# Side-chain swaps in a minibinder against a DUF4258 protein

A phenylalanine in a loop is the only aromatic residue at this site on the DUF4258 domain-containing protein of Fervidobacterium thailandense. The rest is largely strands and helices bearing leucine, isoleucine, arginine and lysine. Every structure here, and every gain, loss or tie in binding, is a computational estimate rather than a measurement.

Target sequence: MTNSDTKLKNDEGGEVSEIYINRLGRLILLTPHTFQRMIERSIMLDELVEMLESGGSKAILQKSGRIRITDGRITAILQLSFGALYVVTVFKNE

Starting binder, 83 residues: SEEEEEVEIDLSDLAEVLDVLLDNDDADAKVFEFFLSLLAMLMSGKIDIETIRRILEEYAKENPEKRPIVRFFYRFFLRLARR

In silico complex, binder last:
């Protein structure tokens, strides 16, 4: 896995990071805004990936294509939109 | 709360749902909302799996291109109802 997998751009004027999650069998998309919010909250990208790949993580399906995934330490809120899965918010539960 | 339609599933189940919804041009946010609503009613006990079967059969008659999606969600609902 290399940084080259994170170089795609979107119409929002910044590079969108694409991260493959084996347990989901697909890419998730992080905007620069979401990435900046993770930095502000002291959440490393590796921590997000580890949570999503953990066998103990659970998903809560919500309305309008929102999906909450958590392992009890870290929570990610994803949005299903136009054939893609975007990371909207990441926060630590502690 | 009965006014919030939230359903907890494992990530392997989520991966299957995402495969159906993201890899099928006929699935969109309205399709997701429809099936989530049925699932929430099933898990809250407001309807039973037999009623869902009838609803899904009717939906598939009206939307024959969505039959693979319907078959997936029926098996998915049946699996969850047995937990």
């Amino acid at each position: 896995m290399t940084n080259s997998d994170t170089k795609l751009k979107n119409d929002e004027g910044g590079e969108v990071s694409e991260i493959y999650i084996n347990r989901l069998g697909r890419l998730i998309l992080l905007t620069p805004h979401t990435f900046q919010r993770m930095i502000e909250r002291s959440i490393m990208l590796d921590e997000l990936v580890e949570m999503l790949e953990s066998g103990g993580s659970k998903a809560i399906l919500q309305k309008s294509g929102r999906i909450r995934i958590t392992d009890g330490r870290i929570t990610a809120i994803l949005q299903l939109s136009f054939g893609a899965l975007y990371v909207v918010t990441v926060f630590k539960n502690e | 709360s009965e006014e919030e339609e939230e359903v907890e599933i494992d990530l392997s189940d989520l991966a299957e749902v995402l495969d159906v919804l993201l890899d099928n041009d006929d699935a969109d946010a309205k399709v997701f909302e429809f099936f989530l609503s049925l699932l929430a009613m099933l898990m809250s006990g407001k309807i039973d799996i037999e009623t869902i079967r009838r609803i899904l059969e009717e939906y598939a008659k009206e939307n024959p291109e969505k039959r693979p999606i319907v078959r997936f969600f029926y098996r998915f609902f049946l699996r969850l109802a047995r937990r």

In the starting model, the binder's first strand pairs with target A59 and L61. Its first helix lies across target L24, R26 and their neighbours, and its second reaches target L61 to G65. Each variant is compared with the parent sequence, the best design up to that point. Residues belong to the binder unless marked as the target's.

## E5→T/L14→A/L36→A

Once E5→T/L14→A/L36→A is introduced, the predicted interaction weakens. L14 in the first helix rests against target L24, A59, I67 and I69, whereas alanine only grazes target A59. A36 in the second helix gives up the leucine's packing on target L61 and Q62, and T5 makes no lasting contact. Lost hydrophobic bulk is a likely cause, though no swap is isolated.

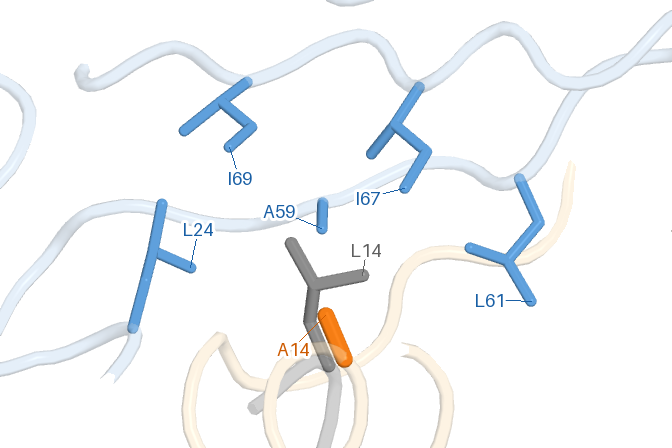
L14→A beside target L24, A59, L61, I67 and I69, with the old side chain gray, the new one orange and target residues blue. Dashes in these pictures mark polar contacts in a single prediction; only those that persist from model to model count as bonds in the text.

## E5→D/L14→P/L22→F

Model output for E5→D/L14→P/L22→F: severely impaired binding, with no reliable placement on the target. Proline lacks a backbone NH and may distort the first helix. Further along that helix, phenylalanine may crowd the spot where L22 meets target R26, L80, G83 and A84. Without a dependable structure, both ideas are conjecture.

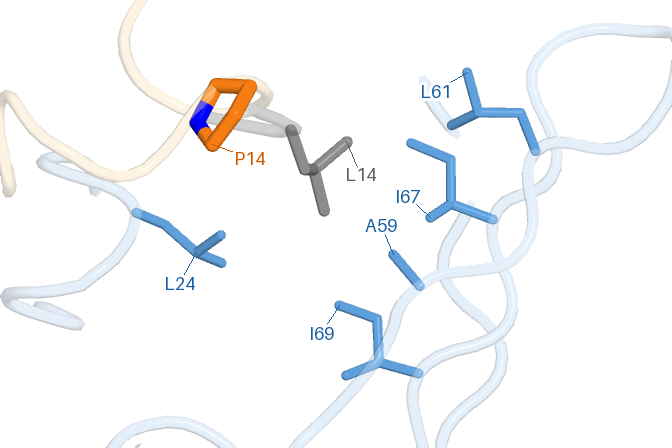
L14→P near target L24, A59, I67 and I69, with the variant laid onto the parent's pose.

## L11→E

L11→E on the binder sends predicted binding far below the parent sequence and leaves no dependable pose. L11, early in the first helix, nestles among target R23, L24, S57, K58 and I69. The basic neighbours might seem to invite glutamate, but this lone swap suggests that the pocket needs a nonpolar occupant and that burying a charge is costly.

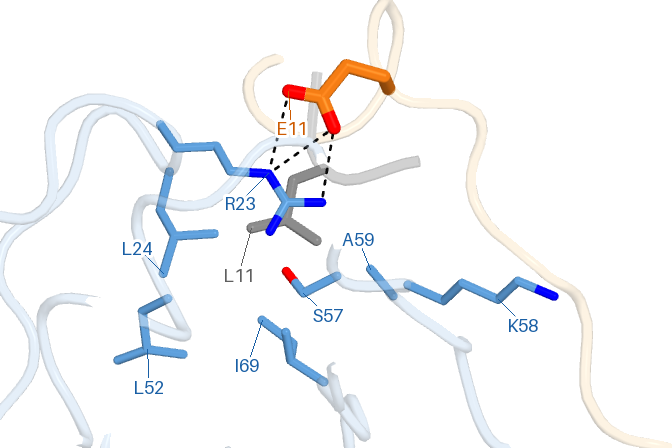
L11→E among target R23, L24, L52, S57, K58 and I69.

## E6→Q/S12→D/L36→V

Following E6→Q/S12→D/L36→V, the binder is predicted to bind more strongly. S12 in the first helix only brushes target R23, while aspartate forms a salt bridge with it. Q6 keeps the glutamate's contacts with target I60 and Q62, including the hydrogen bond to the latter. V36 holds target L61 and Q62 and adds target K63, to which E5 gains a backbone hydrogen bond. The new charge pair plausibly helps, but the swaps share the credit, and all three enter the parent sequence.

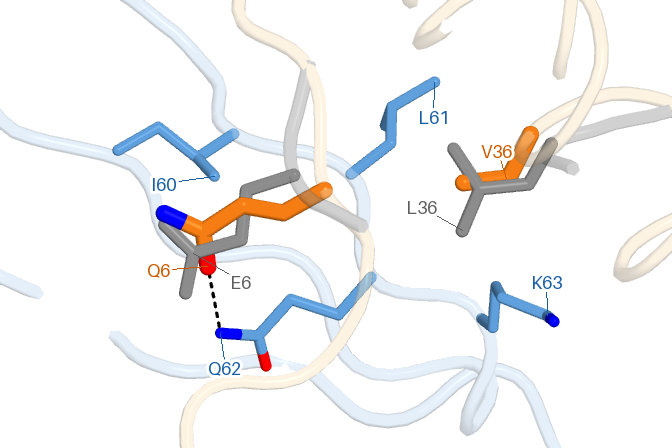
E6→Q and L36→V beside target I60, L61, Q62 and K63.

## V20→I

V20→I in the first helix favors binding in the model. Neither valine nor isoleucine touches the target consistently, so direct contacts do not explain the gain. L18 now reaches target L24 while L11 loses target A59, which may reflect a small adjustment of the helix. I20 is carried forward.

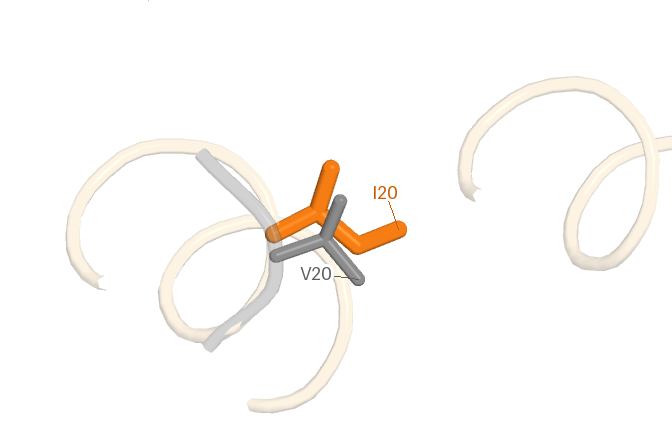
V20→I, with no target residue close enough to be drawn.

## A15→V

Once A15→V is introduced, the predicted interaction stays about the same. Both side chains lean on target L24 from the first helix. L11 gains a backbone hydrogen bond to target S57 but loses target K58, and L14 and L18 slip off target L24. The extra bulk seems merely to redistribute contacts, and the parent keeps A15.

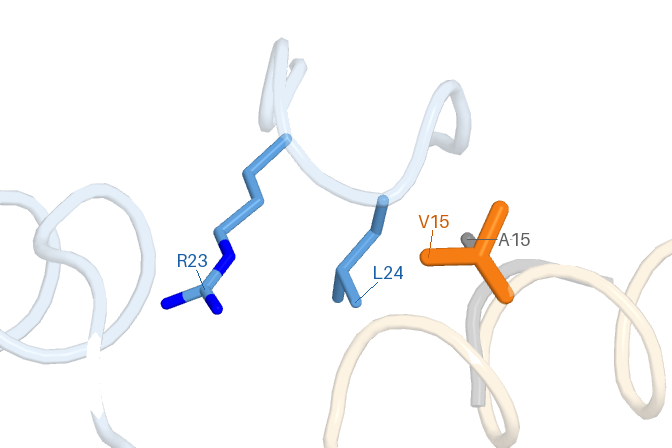
A15→V next to target R23 and L24.

## Q6→H/I9→Y/F32→L

Model output for Q6→H/I9→Y/F32→L: greatly impaired binding, without a trustworthy pose. In the parent, Q6 hydrogen-bonds to target Q62, and I9 pairs its backbone with target A59 while leaning on target L61. F32 in the second helix covers target G65 and L80. Tyrosine may be too large for the strand junction, or leucine a poor substitute for the ring, but the effects cannot be separated.

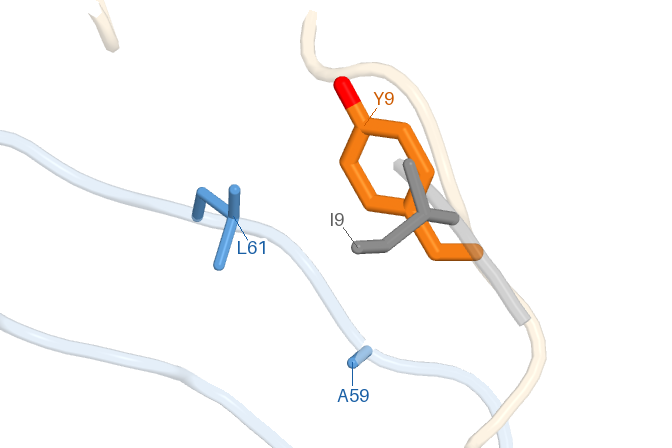
I9→Y beside target A59 and L61.

## E8→K/A29→L/L39→Q

E8→K/A29→L/L39→Q on the binder puts predicted binding well below the parent sequence. K8 still lies against target K58 and I60, but the glutamate's salt bridge to target K58 gives way to a pairing of like charges. Nearby, Q6 loses target Q62 and E5 loses its backbone bond to target K63. L29 and Q39 in the second helix make only glancing contact. Repulsion that loosens the strand is one possible reading.

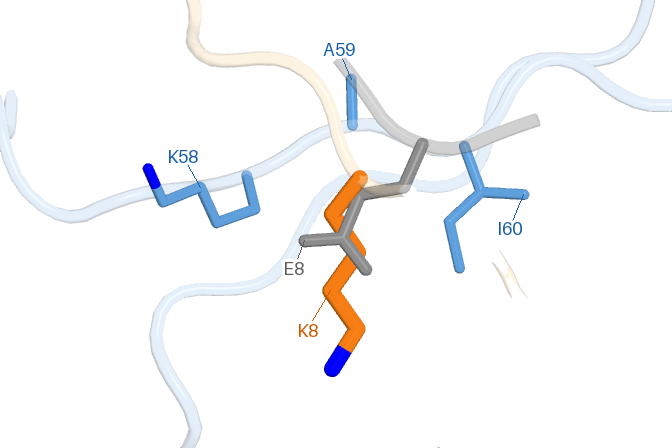
E8→K alongside target K58, A59 and I60.

## Q6→E/V7→T/L11→H

Following Q6→E/V7→T/L11→H, the binder is expected to bind much more weakly. E6 adds a salt bridge to target R68 and H11 a hydrogen bond to target S57. However, histidine loses the leucine's contact with target I69, and T7 keeps its backbone bond to target L61 without the valine's packing. The new polar bonds apparently fail to repay the lost hydrophobic contact.

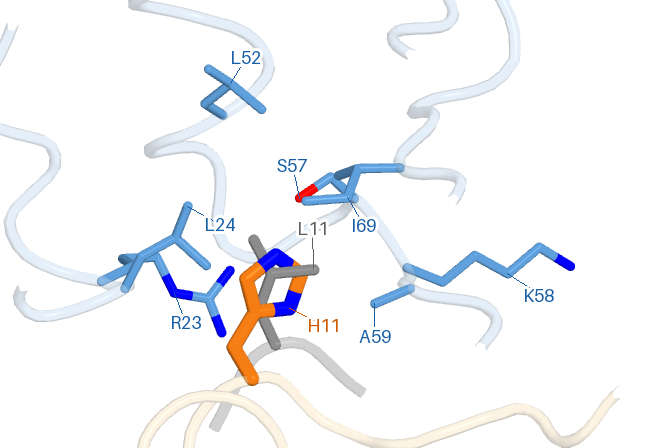
L11→H among target R23, L24, S57, K58 and I69.

## Q6→Y/L14→E/D28→V

Q6→Y/L14→E/D28→V strongly disfavors binding in the model, and no credible complex emerges. Glutamate would bring a charge to the nonpolar patch of target L24, A59, I67 and I69, making it a natural suspect. Tyrosine also replaces the Q6 amide that bonds to target Q62, so the cause remains open. D28 is a loop residue with no regular target contact.

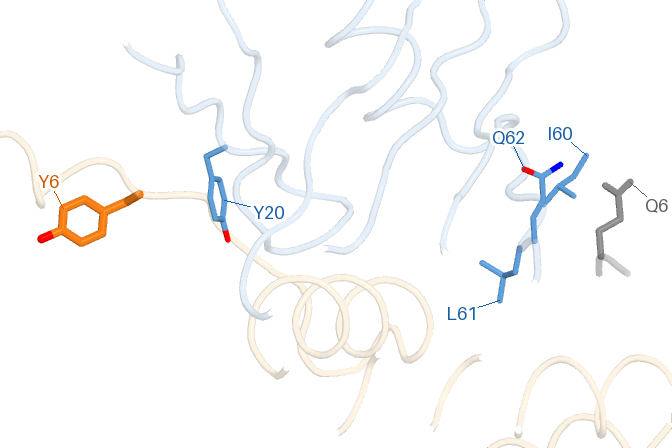
Q6→Y near target Y20, I60, L61 and Q62, with the variant laid onto the parent's pose.

## D19→N/D23→S/D28→L

Once D19→N/D23→S/D28→L is introduced, the predicted interaction weakens sharply. D19 and D23, a turn apart on the first helix, both form salt bridges with target R26. N19 only skims that arginine, and S23 has no stable contact. Position 28 stays clear of the target, so the missing charge pairs are the likeliest explanation, though neither is tested alone.

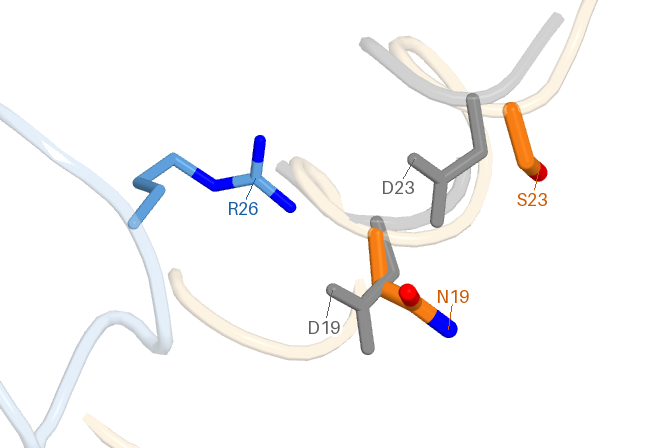
D19→N and D23→S beside target R26.

## E8→K/L22→A/F32→K

Model output for E8→K/L22→A/F32→K: heavily impaired binding and no well-defined pose. K8 again brings positive charge toward target K58. Alanine shortens the side chain that spans target R26, L80, G83 and A84, and K32 puts a charge where a ring covered target G65 and L80. Any of these could contribute.

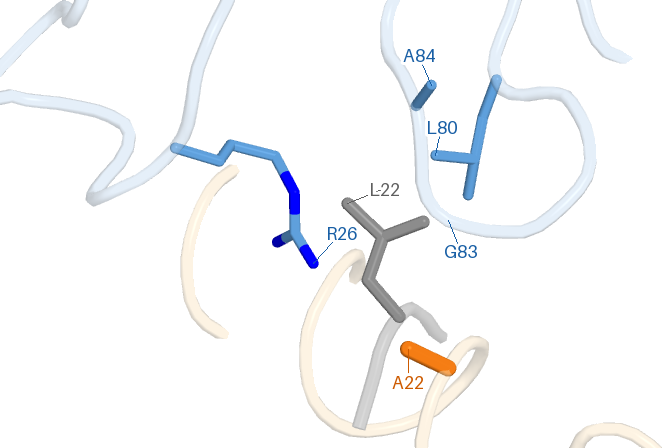
L22→A facing target R26, L80, G83 and A84.

## F32→H

F32→H on the binder brings predicted binding below the parent sequence. Histidine keeps target G65, adds target K63 and hydrogen-bonds to the backbone of target Q62. It loses target L80, however, and V7 no longer rests on target L61. In this parent, the smaller, more polar ring seems not to make up for phenylalanine's hydrophobic contact.

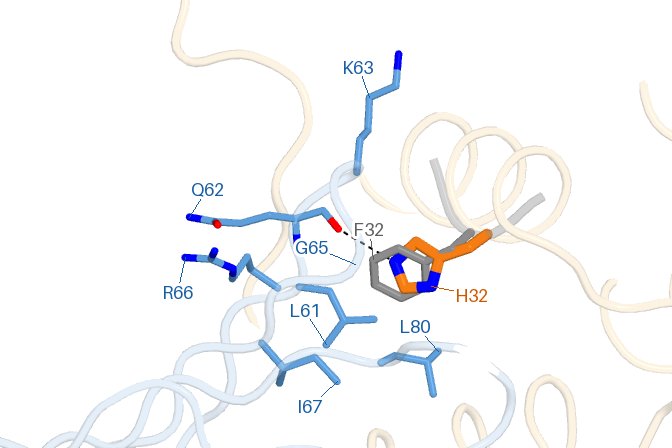
F32→H near target L61, Q62, K63, G65 and L80.

## E5→D/L21→A/S37→E

Following E5→D/L21→A/S37→E, modelled binding is stronger. D5, in the loop before the strand, keeps its backbone bond to target K63 and adds packing and a salt bridge. E37 forms a salt bridge to the same lysine from the second helix, where serine hardly reached it.

A21 largely gives up the leucine's contact with target L80, while F32 extends to target L61, K63 and F82, perhaps using the freed space. E8 no longer lies against target K58 and I60. Both the charge pairs and the reseated ring may contribute, and all three swaps join the parent sequence.

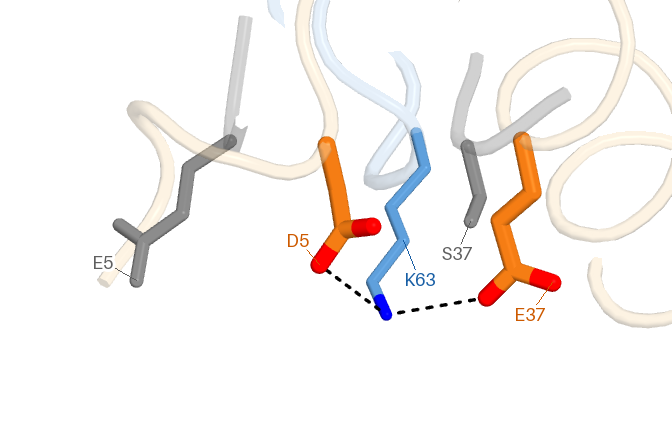
E5→D and S37→E around target K63.

## I9→L/F32→H/T51→E

I9→L/F32→H/T51→E markedly disfavors predicted binding. L9 preserves the isoleucine's contacts with target A59 and L61, and position 51 in the third helix stays off the interface. H32 only grazes target L80, where phenylalanine also touched target L61, K63, G65 and F82, and D5 lets go of target K63. The loss appears to centre on this region, though histidine is not isolated here.

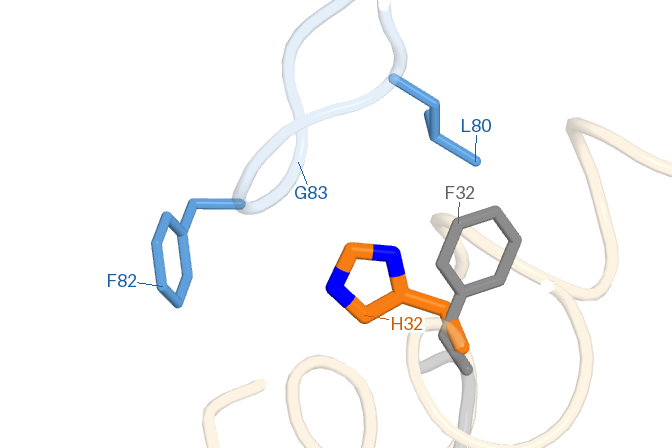
F32→H near target L80, F82 and G83, with the old binder laid onto the new pose.

## E4→Y/F32→H/M43→K

Once E4→Y/F32→H/M43→K is introduced, the predicted interaction persists essentially unaltered. Here H32 retains target L61, K63 and G65 and bonds to the backbone of target Q62, although it misses target L80 and F82. Y4 in the opening loop brushes target K63, and K43 in the second helix makes no lasting contact. The companion swaps may offset a cost of histidine, but the contacts do not show how. The parent is retained.

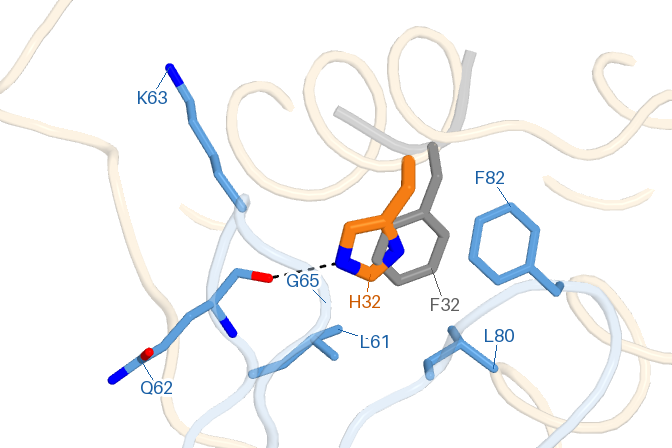
F32→H among target L61, Q62, K63, G65, L80 and F82.

## F32→H

Model output for F32→H alone, now in the parent carrying D5, A21 and E37: drastically impaired binding, with no reliable pose. The penalty exceeds that in the earlier parent, possibly because phenylalanine now covers a broader surface, including target L61 and F82. The tie with Y4 and K43 suggests that the cost depends on the surrounding sequence.

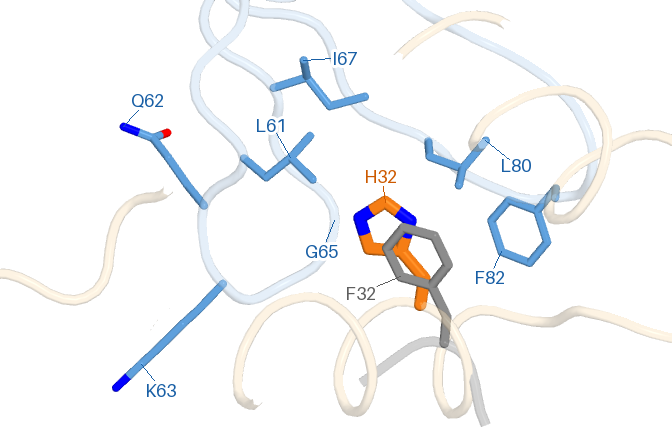
F32→H beside target L61, K63, G65, I67, L80 and F82.

## L11→F

L11→F on the binder drops predicted binding far below the parent sequence. The ring keeps target R23, S57, K58 and I69, loses target L52, and adds target L24 and A59. Meanwhile D12 loses its salt bridge to target R23, Q6 its hydrogen bond to target Q62, and L18 its contact with target L24. The larger side chain probably displaces its neighbours, so this pocket seems to select for shape as well as hydrophobicity.

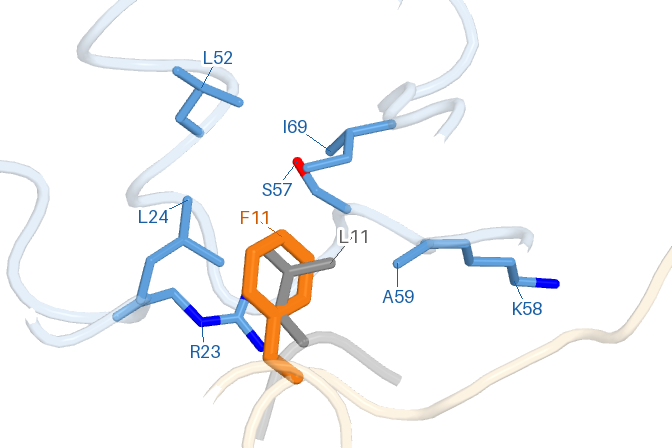
L11→F among target R23, L24, L52, S57, K58, A59 and I69.

## The resulting design

The best design carries E5→D/E6→Q/S12→D/V20→I/L21→A/L36→V/S37→E. It is predicted to bind far better than the starting binder, with a confidently modelled interface.

Final sequence: SEEEDQVEIDLDDLAEVLDIALDNDDADAKVFEFFVELLAMLMSGKIDIETIRRILEEYAKENPEKRPIVRFFYRFFLRLARR

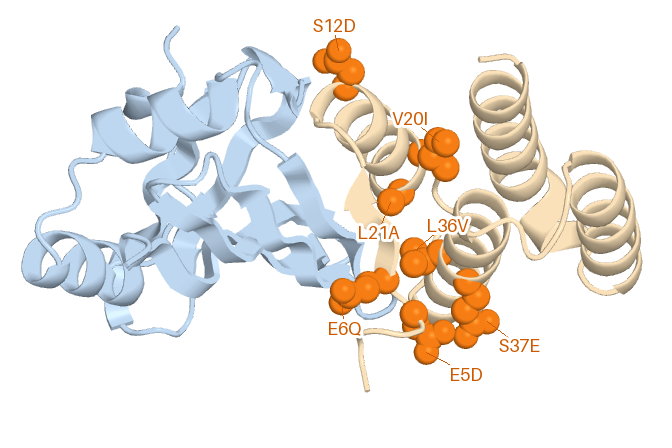
The final complex, with the target pale blue, the binder pale orange and side chains that differ from the start as orange spheres.

## What this target wants

The predictions favor a binder that pairs a strand with the target's own, through backbone bonds from D5, V7 and I9 to target K63, L61 and A59. They also favor well-fitted hydrophobic side chains. The clearest cases are leucine at 11, reaching target I69, and phenylalanine at 32, spanning target L61, L80 and F82. L14, L18, L22 and V36 complete this surface, though none is changed alone. Position 15 accepts alanine or valine, and isoleucine is preferred to valine at 20, away from the target.

Around that core, the models favor acidic side chains facing the target's basic ones: D12 for target R23, D19 and D23 for target R26, and D5 and E37 for target K63.

They argue against charge or an aromatic ring at 11 and, in most settings, histidine at 32. On evidence from combined swaps only, they also discourage lysine at 8, replacing L14 or L22, and neutralizing the aspartates that face target R26.